The binder covered a largely hydrophobic surface on a fungal diphosphoinositol-polyphosphate diphosphatase, made up of an exposed strand and the helices and loops around it. All structures and changes in binding described here were computed, and none was checked by measurement.

Target sequence: MDARGDIMPQAHPPNPSIVPPLNFAMVAPGIYRSGHPNKKNFPFLQKLKLRSILYLCPEDYPSENTEFLTVNDIHLFHVRIAGNKEPFSEIDQNDIAQALVHLLDVRNHPILVHCNKGRHRIGCLVGCLRKLQNWSMTSIFDEYRRFAGTKGRIADQEFIEVFDWNVPYDLKHAPKWL

Starting binder, a 66-residue minibinder and the first baseline: MERRTVRLKDYRVVIDPLEDSADPPQYHVRLYREKSPFPDEPEYASFGFYGPDPEAALALLERLLE

Here is the predicted structure of the unmutated complex.
């Protein structure tokens, strides 16, 4: 069975050079989210016409990905965030606030924010963005769980719920939808 | 909003509102090839993604299919 309800997981790509990274989605106009892109995703990323990437993992950005950014004139923002470990929340609210400043500056758009699987650190970041947008906690957690699936973490949802750090984004360059 | 279907070149784009995300609404956007290269799969889904803005999603897909 194929991915459209079949047991077999394989899906046929629309074009060999157009493969989105894991958990790819549009957060807002000009803001995309995903898991860690690899070489097969690079043609897809080129089509996004990215100005920047926001990388959230504590590890250094891999050389293959760095070369791709250099060739395509894409700027890297690196905010090093260790993930939460159940039951503990280890994410620093100030780091999320700094990441949000990058996302909320239209001069950085189109921007892709990614972590390893596109679930946990990205889920915390986007959840906190939705709080700035005054979404209900129900809607915020529904979105978080949509990408995290069975891998959802209570610590991530608790982090989002208690997040109250000042986010000093530049009002002159903030998205109009904020 | 109801399901929307939009043709882009040889593809059909299906936009579904998510039932549990009414405020603000969220959408699941899926791209189907109009004609499957596989005889036993007359309709073939290429990929999909979520987002809050159907018009921005359509603009993105238009760029992806150029």
């Amino acid at each position: 069975m194929d991915a459209r309800g079949d047991i077999m997981p394989q899906a046929h790509p629309p074009n060999p050079s157009i493969v989105p990274p894991l958990n790819f989605a549009m957060v807002a106009p000009g803001i995309y989210r995903s898991g860690h892109p690899n070489k097969k995703n690079f043609p897809f990323l080129q089509k996004l016409k990215l100005r920047s990437i926001l990388y959230l993992c504590p590890e250094d950005y891999p050389s293959e990905n760095t070369e791709f950014l250099t060739v395509n004139d894409i700027h890297l923002f690196h905010v090093r965030i260790a993930g939460n470990k159940e039951p503990f929340s280890e994410i620093d609210q100030n780091d999320i606030a700094q990441a949000l400043v990058h996302l909320l500056d239209v001069r950085n758009h189109p921007i892709l924010v990614h972590c390893n699987k596109g679930r946990h650190r990205i889920g915390c970041l986007v959840g906190c963005l939705r709080k700035l947008q005054n979404w209900s906690m129900t809607s915020i957690f529904d979105e978080y769980r949509r990408f995290a699936g069975t891998k959802g973490r209570i610590a991530d949802q608790e982090f989002i719920e208690v997040f109250d750090w000042n986010v000093p984004y530049d009002l002159k360059h903030a998205p109009k939808w904020l | 909003m109801e399901r929307r279907t939009v043709r882009l070149k040889d593809y059909r784009v299906v936009i579904d509102p998510l039932e549990d995300s009414a405020d603000p609404p969220q959408y699941h956007v899926r791209l189907y090839r109009e004609k499957s290269p596989f005889p036993d799969e007359p309709e073939y889904a290429s990929f999909g993604f979520y987002g809050p803005d159907p018009e921005a999603a359509l603009a993105l897909l238009e760029r992806l299919l150029e």

Step 1 mutated aspartate 20 to proline and tyrosine 50 to leucine, which lowered predicted binding. Pro20 removed a like-charge pairing with target Asp142. Leu50 kept the tyrosine's backbone hydrogen bond to target Met26 and its packing on Arg146 and Phe147. The pose shifted, but the contacts did not explain the decline.

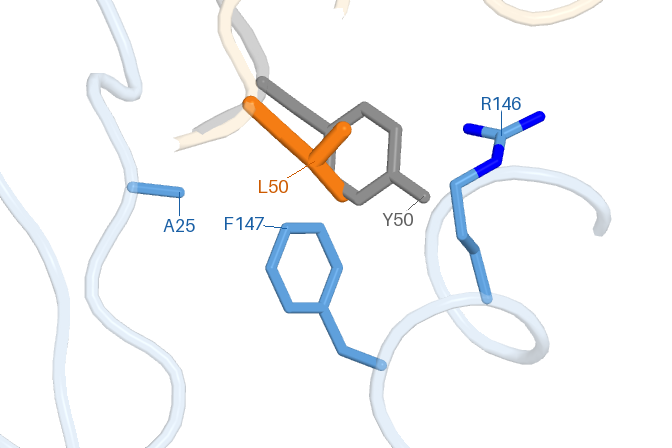
Tyrosine 50 to leucine near target Ala25, Arg146 and Phe147, with the old side chain gray, the new one orange and target residues blue. The close-ups each come from a single predicted structure, whose polar contacts are dashed; the text follows the consensus of the predictions, so the two can differ.

In step 2, a binder carrying arginine 33 to phenylalanine and phenylalanine 38 to leucine was expected to hold its affinity. Phe33, on a strand, packed against target Pro13 and Pro14, while loop residue Leu38 lost target His12. The binder moved, giving up the Tyr50 backbone bond and forming others to target Ser136 and Arg146, so gains may have offset losses.

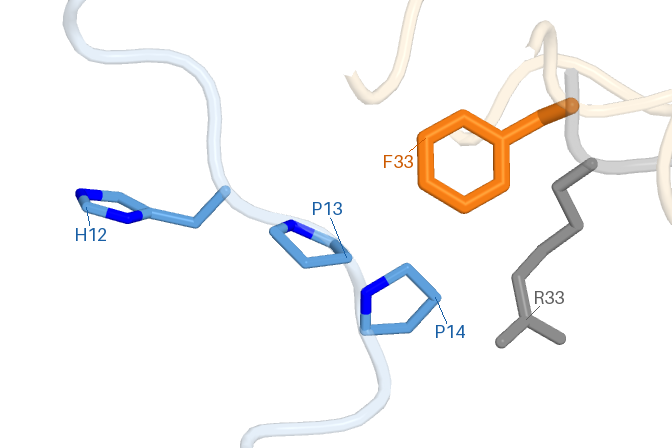
Arginine 33 to phenylalanine, with target His12, Pro13 and Pro14.

With tyrosine 11 to isoleucine and phenylalanine 47 to methionine in step 3, predicted binding fell far below the baseline. Ile11 lost target Pro14, and Met47 only grazed target Pro20 and Phe44, where the phenylalanine had packed. Weaker hydrophobic packing at either strand position could have been responsible.

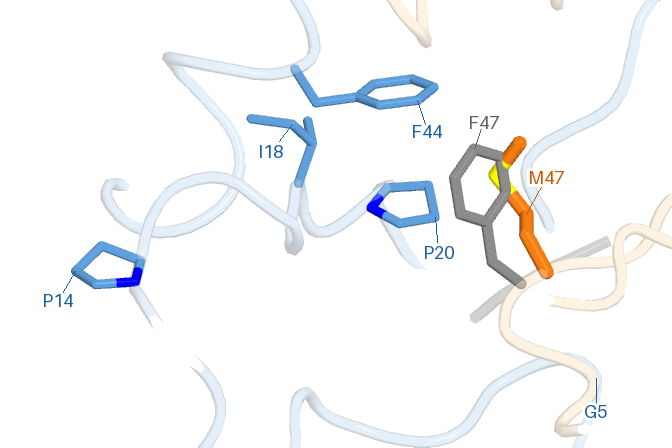
Phenylalanine 47 to methionine, with target Gly5, Pro14, Ile18, Pro20 and Phe44.

In step 4, arginine 33 to aspartate and serine 36 to glycine left modelled affinity on par with the baseline. Position 33 traded a faint contact with target Pro14 for one with His12, and position 36 stayed off the interface. Both appeared peripheral.

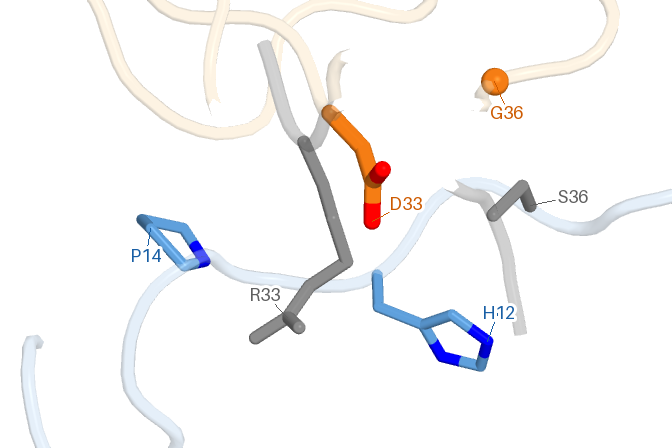
Arginine 33 to aspartate and serine 36 to glycine, with target His12 and Pro14.

For step 5, phenylalanine 38 to serine with leucine 60 to tryptophan, the computed verdict was much weaker binding. Ser38 lost target His12. On the binder's helix, Trp60 kept the leucine's contacts with target Phe24, Met26 and Leu48, reached Phe44 and hydrogen-bonded to Tyr32. However, binder Phe49 left target Phe24 and the Tyr50 backbone bond broke, suggesting that the bulky ring displaced the neighboring strand.

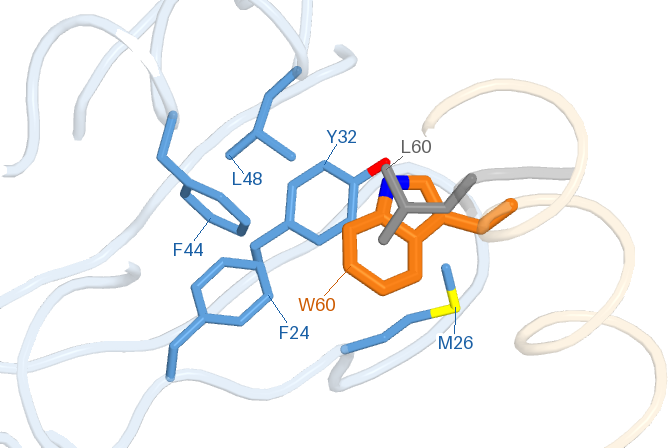
Leucine 60 to tryptophan, with target Phe24, Met26, Tyr32, Phe44 and Leu48.

For the step 6 variant, which repeated both mutations and added leucine 18 to glutamine and glutamine 26 to tyrosine, predicted affinity declined. Gln18 lost target Arg146, while Tyr26 moved from target Trp135 to Arg146 and Phe147. Trp60 now touched only target Met26 and Tyr32, and the same Phe49 and Tyr50 contacts disappeared, again consistent with crowding.

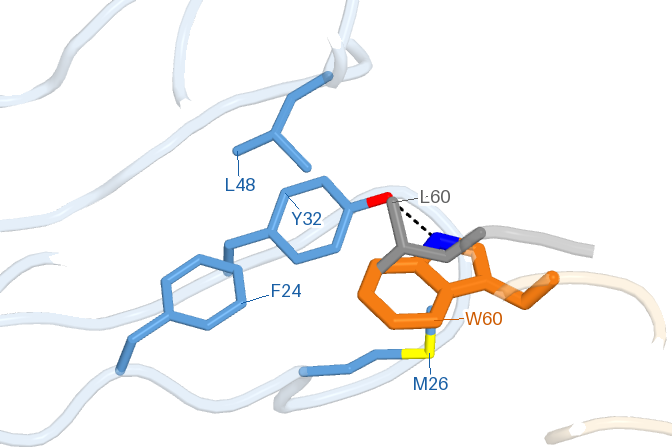
Leucine 60 to tryptophan, with target Phe24, Met26, Tyr32 and Leu48.

Step 7 combined aspartate 23 to phenylalanine, glutamine 26 to isoleucine, tyrosine 44 to asparagine and tyrosine 50 to aspartate, and sharply lowered predicted binding. Phe23 gained a backbone-mediated bond to target Ser139, Ile26 stayed on Trp135, and Asn44 lost His12. Asp50 kept its backbone bond but no longer packed on target Arg146 and Phe147, a plausible cost of replacing a ring with a short, charged group.

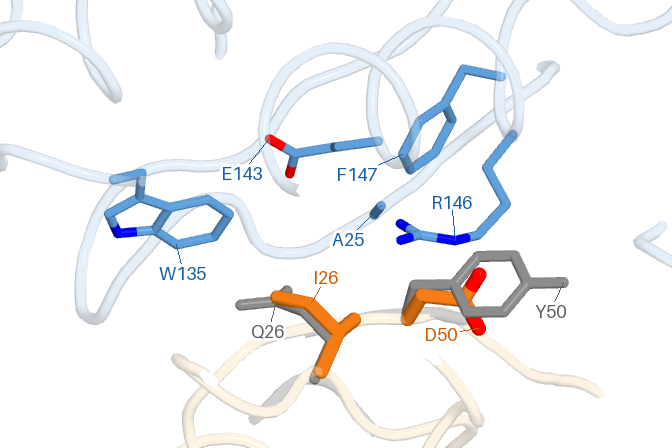
Tyrosine 50 to aspartate and glutamine 26 to isoleucine, with target Ala25, Trp135, Glu143, Arg146 and Phe147.

In step 8, a binder bearing leucine 18 to arginine and serine 46 to methionine was expected to bind about as well as the baseline. Arg18 replaced packing on target Arg146 with a like-charge approach, and position 46 switched from target Pro14 to Ile18. That hydrophobic contact may have compensated for the repulsion.

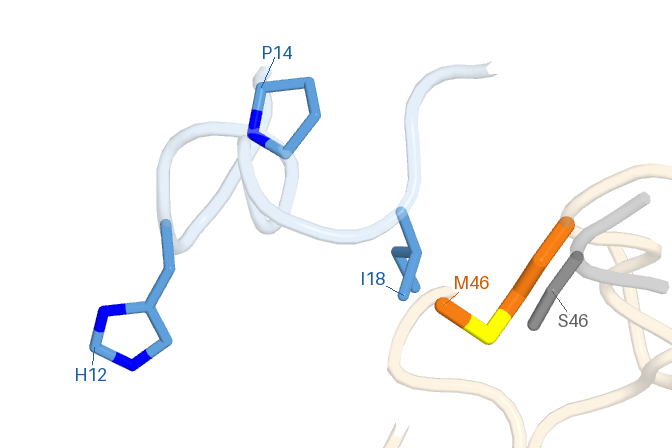
Serine 46 to methionine, with target His12, Pro14 and Ile18.

With aspartate 23 to alanine, phenylalanine 38 to leucine, glutamate 41 to tyrosine and alanine 56 to leucine in step 9, predicted binding rose above the baseline. Ala23 packed on target Trp135, Leu38 moved from His12 to Met8, and Tyr41 made no lasting contact. Helix residue Leu56 kept target Met26 and also reached Pro29. In the shifted pose, binder Phe49 gained Met26 too, and Asp20 hydrogen-bonded to target Ser139. Fuller hydrophobic coverage probably helped, though no mutation was isolated. All four were carried forward.

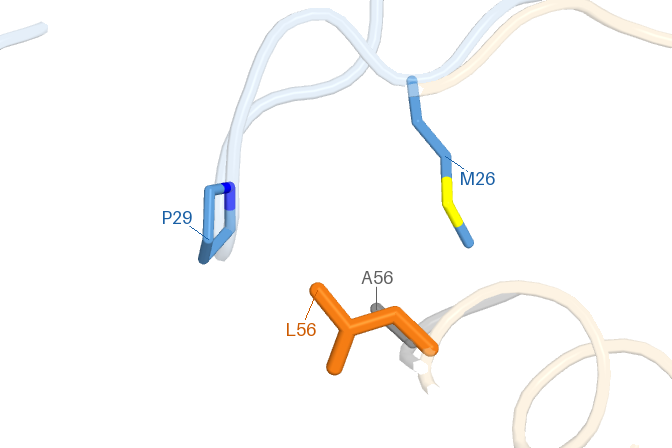
Alanine 56 to leucine, with target Met26 and Pro29.

In step 10, alanine 22 to serine, tyrosine 50 to tryptophan, alanine 57 to phenylalanine and arginine 63 to tryptophan left modelled affinity far below the baseline. The variant could not be placed reliably, so its contacts were unknown. Previously, Ala22 had bonded to target Ser139, Tyr50 and Ala57 had adjoined Met26, and Arg63 had engaged Lys47 and Lys49. The larger rings may have overfilled the interface.

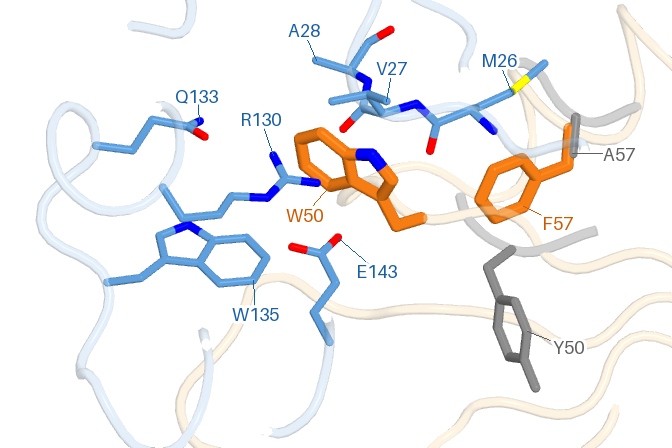
Tyrosine 50 to tryptophan and alanine 57 to phenylalanine, laid onto the earlier design's pose, with target Met26, Val27, Ala28, Arg130, Gln133, Trp135 and Glu143.

For step 11, alanine 22 to glycine with lysine 35 to aspartate, the computed verdict was improved binding. Position 22 exchanged its bond to target Ser139 for a backbone-to-backbone bond with Ser136, perhaps because glycine let the loop adopt a closer fit. Position 35 had no stable contact either way, although its charge reversal could have contributed. Both mutations joined the baseline.

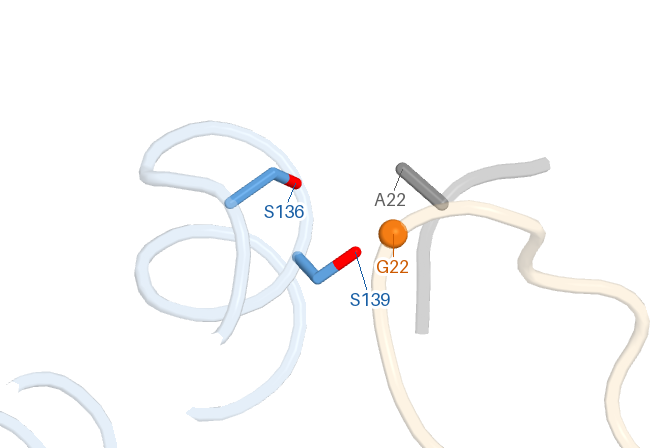
Alanine 22 to glycine, with target Ser136 and Ser139.

For the step 12 variant, glutamine 26 to asparagine with phenylalanine 49 to valine, predicted affinity declined steeply. Asn26 left target Trp135 and only brushed Glu143 and Arg146. Val49 kept target Phe24 and gained Ala25 but lost Met26, as did binder Leu56. Both shorter side chains seemed to lack the necessary reach.

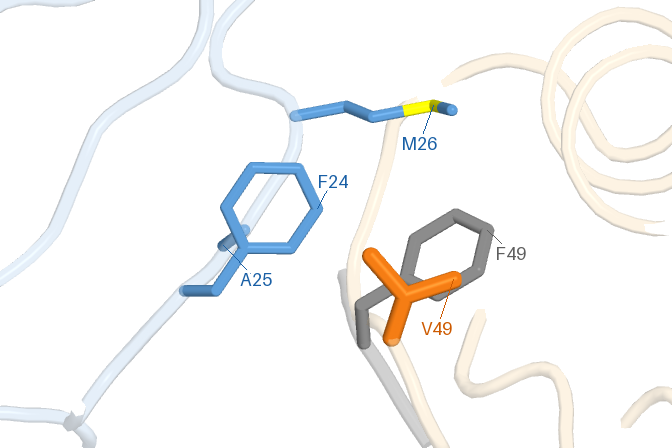
Phenylalanine 49 to valine, with target Phe24, Ala25 and Met26.

Step 13 mutated proline 24 to lysine and tyrosine 50 to asparagine, which greatly lowered predicted binding. Lys24 still touched target Trp135, but its loop lost the bonds to Ser136 and Ser139, possibly for want of proline's rigidity. Asn50, like aspartate before it, kept the backbone bond while losing target Arg146 and Phe147.

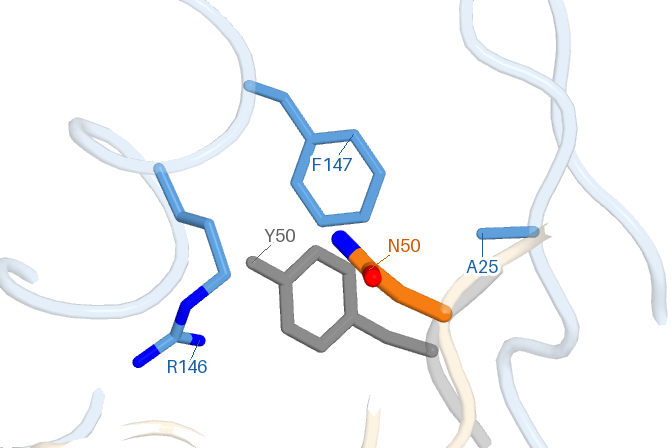
Tyrosine 50 to asparagine, with target Ala25, Arg146 and Phe147.

In step 14, a binder carrying aspartate 20 to glutamine and phenylalanine 47 to leucine was expected to gain affinity. Neutral Gln20 gave up a hydrogen bond to target Ser139 but packed on Trp135 and Ser139 and removed the like charge near Asp142. Binder Ser21 gained bonds to target Ser136 and Ser139, while Leu47 kept target Pro20 and lost Phe44. The better-seated loop may have outweighed that loss. Both mutations were retained.

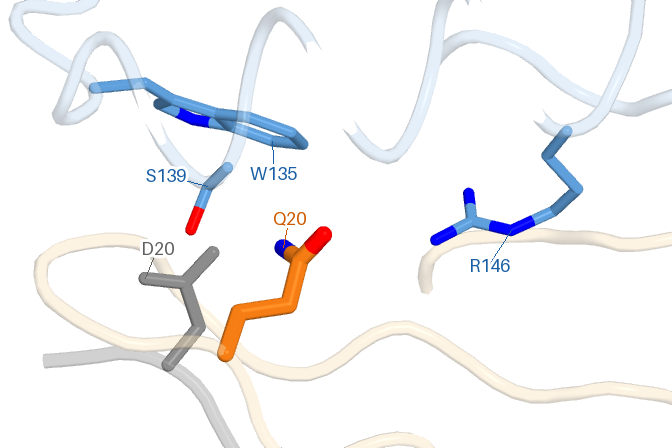
Aspartate 20 to glutamine, with target Trp135, Ser139 and Arg146.

With glutamine 20 to isoleucine, leucine 31 to tryptophan, leucine 56 to methionine and leucine 65 to phenylalanine in step 15, predicted binding fell below the baseline. Ile20 lost target Trp135, and the bond to Ser139 passed from binder Ser21 to Gly22. Trp31 reached target Pro20, Met56 preserved the leucine's contacts, and Phe65 made none. The rearranged loop was one possible cause.

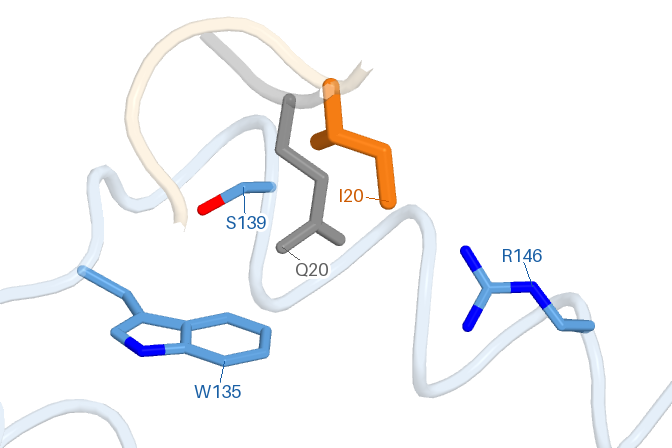
Glutamine 20 to isoleucine, with target Trp135, Ser139 and Arg146.

In step 16, tyrosine 11 to glutamate and leucine 60 to proline reduced modelled affinity severely. Glu11 lost only a marginal contact with target Pro14. Pro60 kept target Met26 and gained Tyr32 but lost Phe24 and Leu48, and probably also distorted the binder's helix.

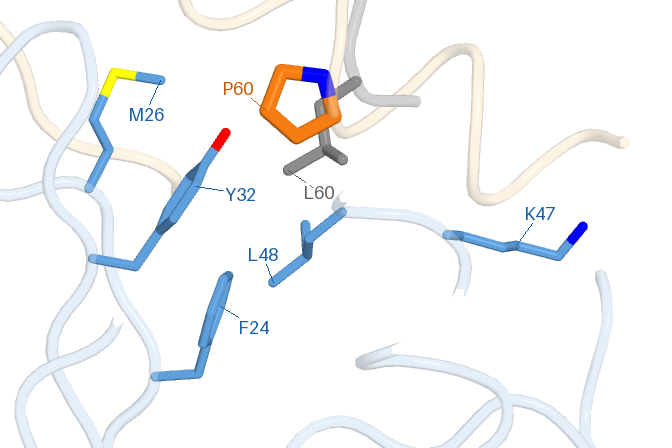
Leucine 60 to proline, with target Phe24, Met26, Tyr32, Lys47 and Leu48.

For step 17, methionine 1 to proline with arginine 33 to proline, the computed verdict was steady binding. Position 1 remained off the interface. Pro33 gained packing on target His12 and Pro13 without evident benefit, and neither mutation was kept.

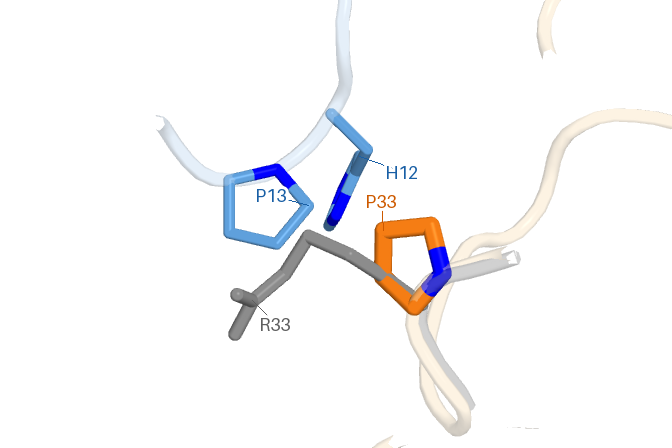
Arginine 33 to proline, with target His12 and Pro13.

The best design was that of step 14, combining the mutations of steps 9, 11 and 14. It had a confidently modelled interface and was predicted to bind far better than the start.

Final binder: MERRTVRLKDYRVVIDPLEQSGAPPQYHVRLYREDSPLPDYPEYASLGFYGPDPELALALLERLLE

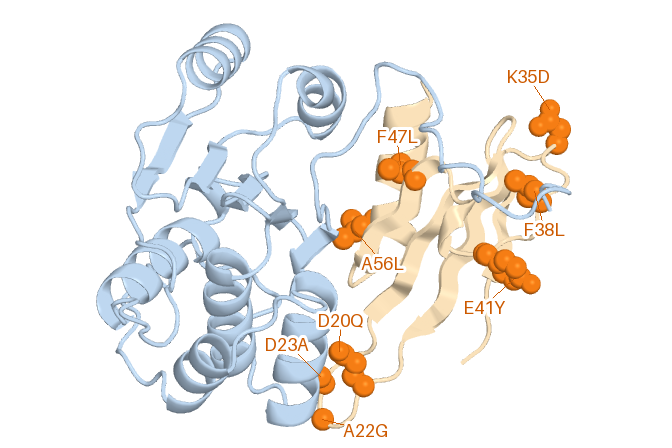
The final complex, with the target pale blue, the binder pale orange and side chains that differ from the start as orange spheres.

Overall, the predictions favored close hydrophobic packing around target Phe24 and Met26, supplied by Phe49 on the binder's strand and Leu56 and Leu60 on its helix. Tyr50 paired with the backbone of target Met26 while laying its ring on Arg146 and Phe147. At the edges, Leu47 covered target Pro20, and Arg63 and Leu64 met the region from Phe44 to Lys49. Near target Trp135, Ser136 and Ser139, the favored binder loop had neutral Gln20, small residues at positions 21 to 23 and Pro24, with Gln26 alongside.

The predictions disfavored variants that replaced Tyr50, shortened Phe49 or put tryptophan or proline at position 60, although each carried other mutations as well. Extra contacts with target His12 to Pro14 brought no clear predicted gain.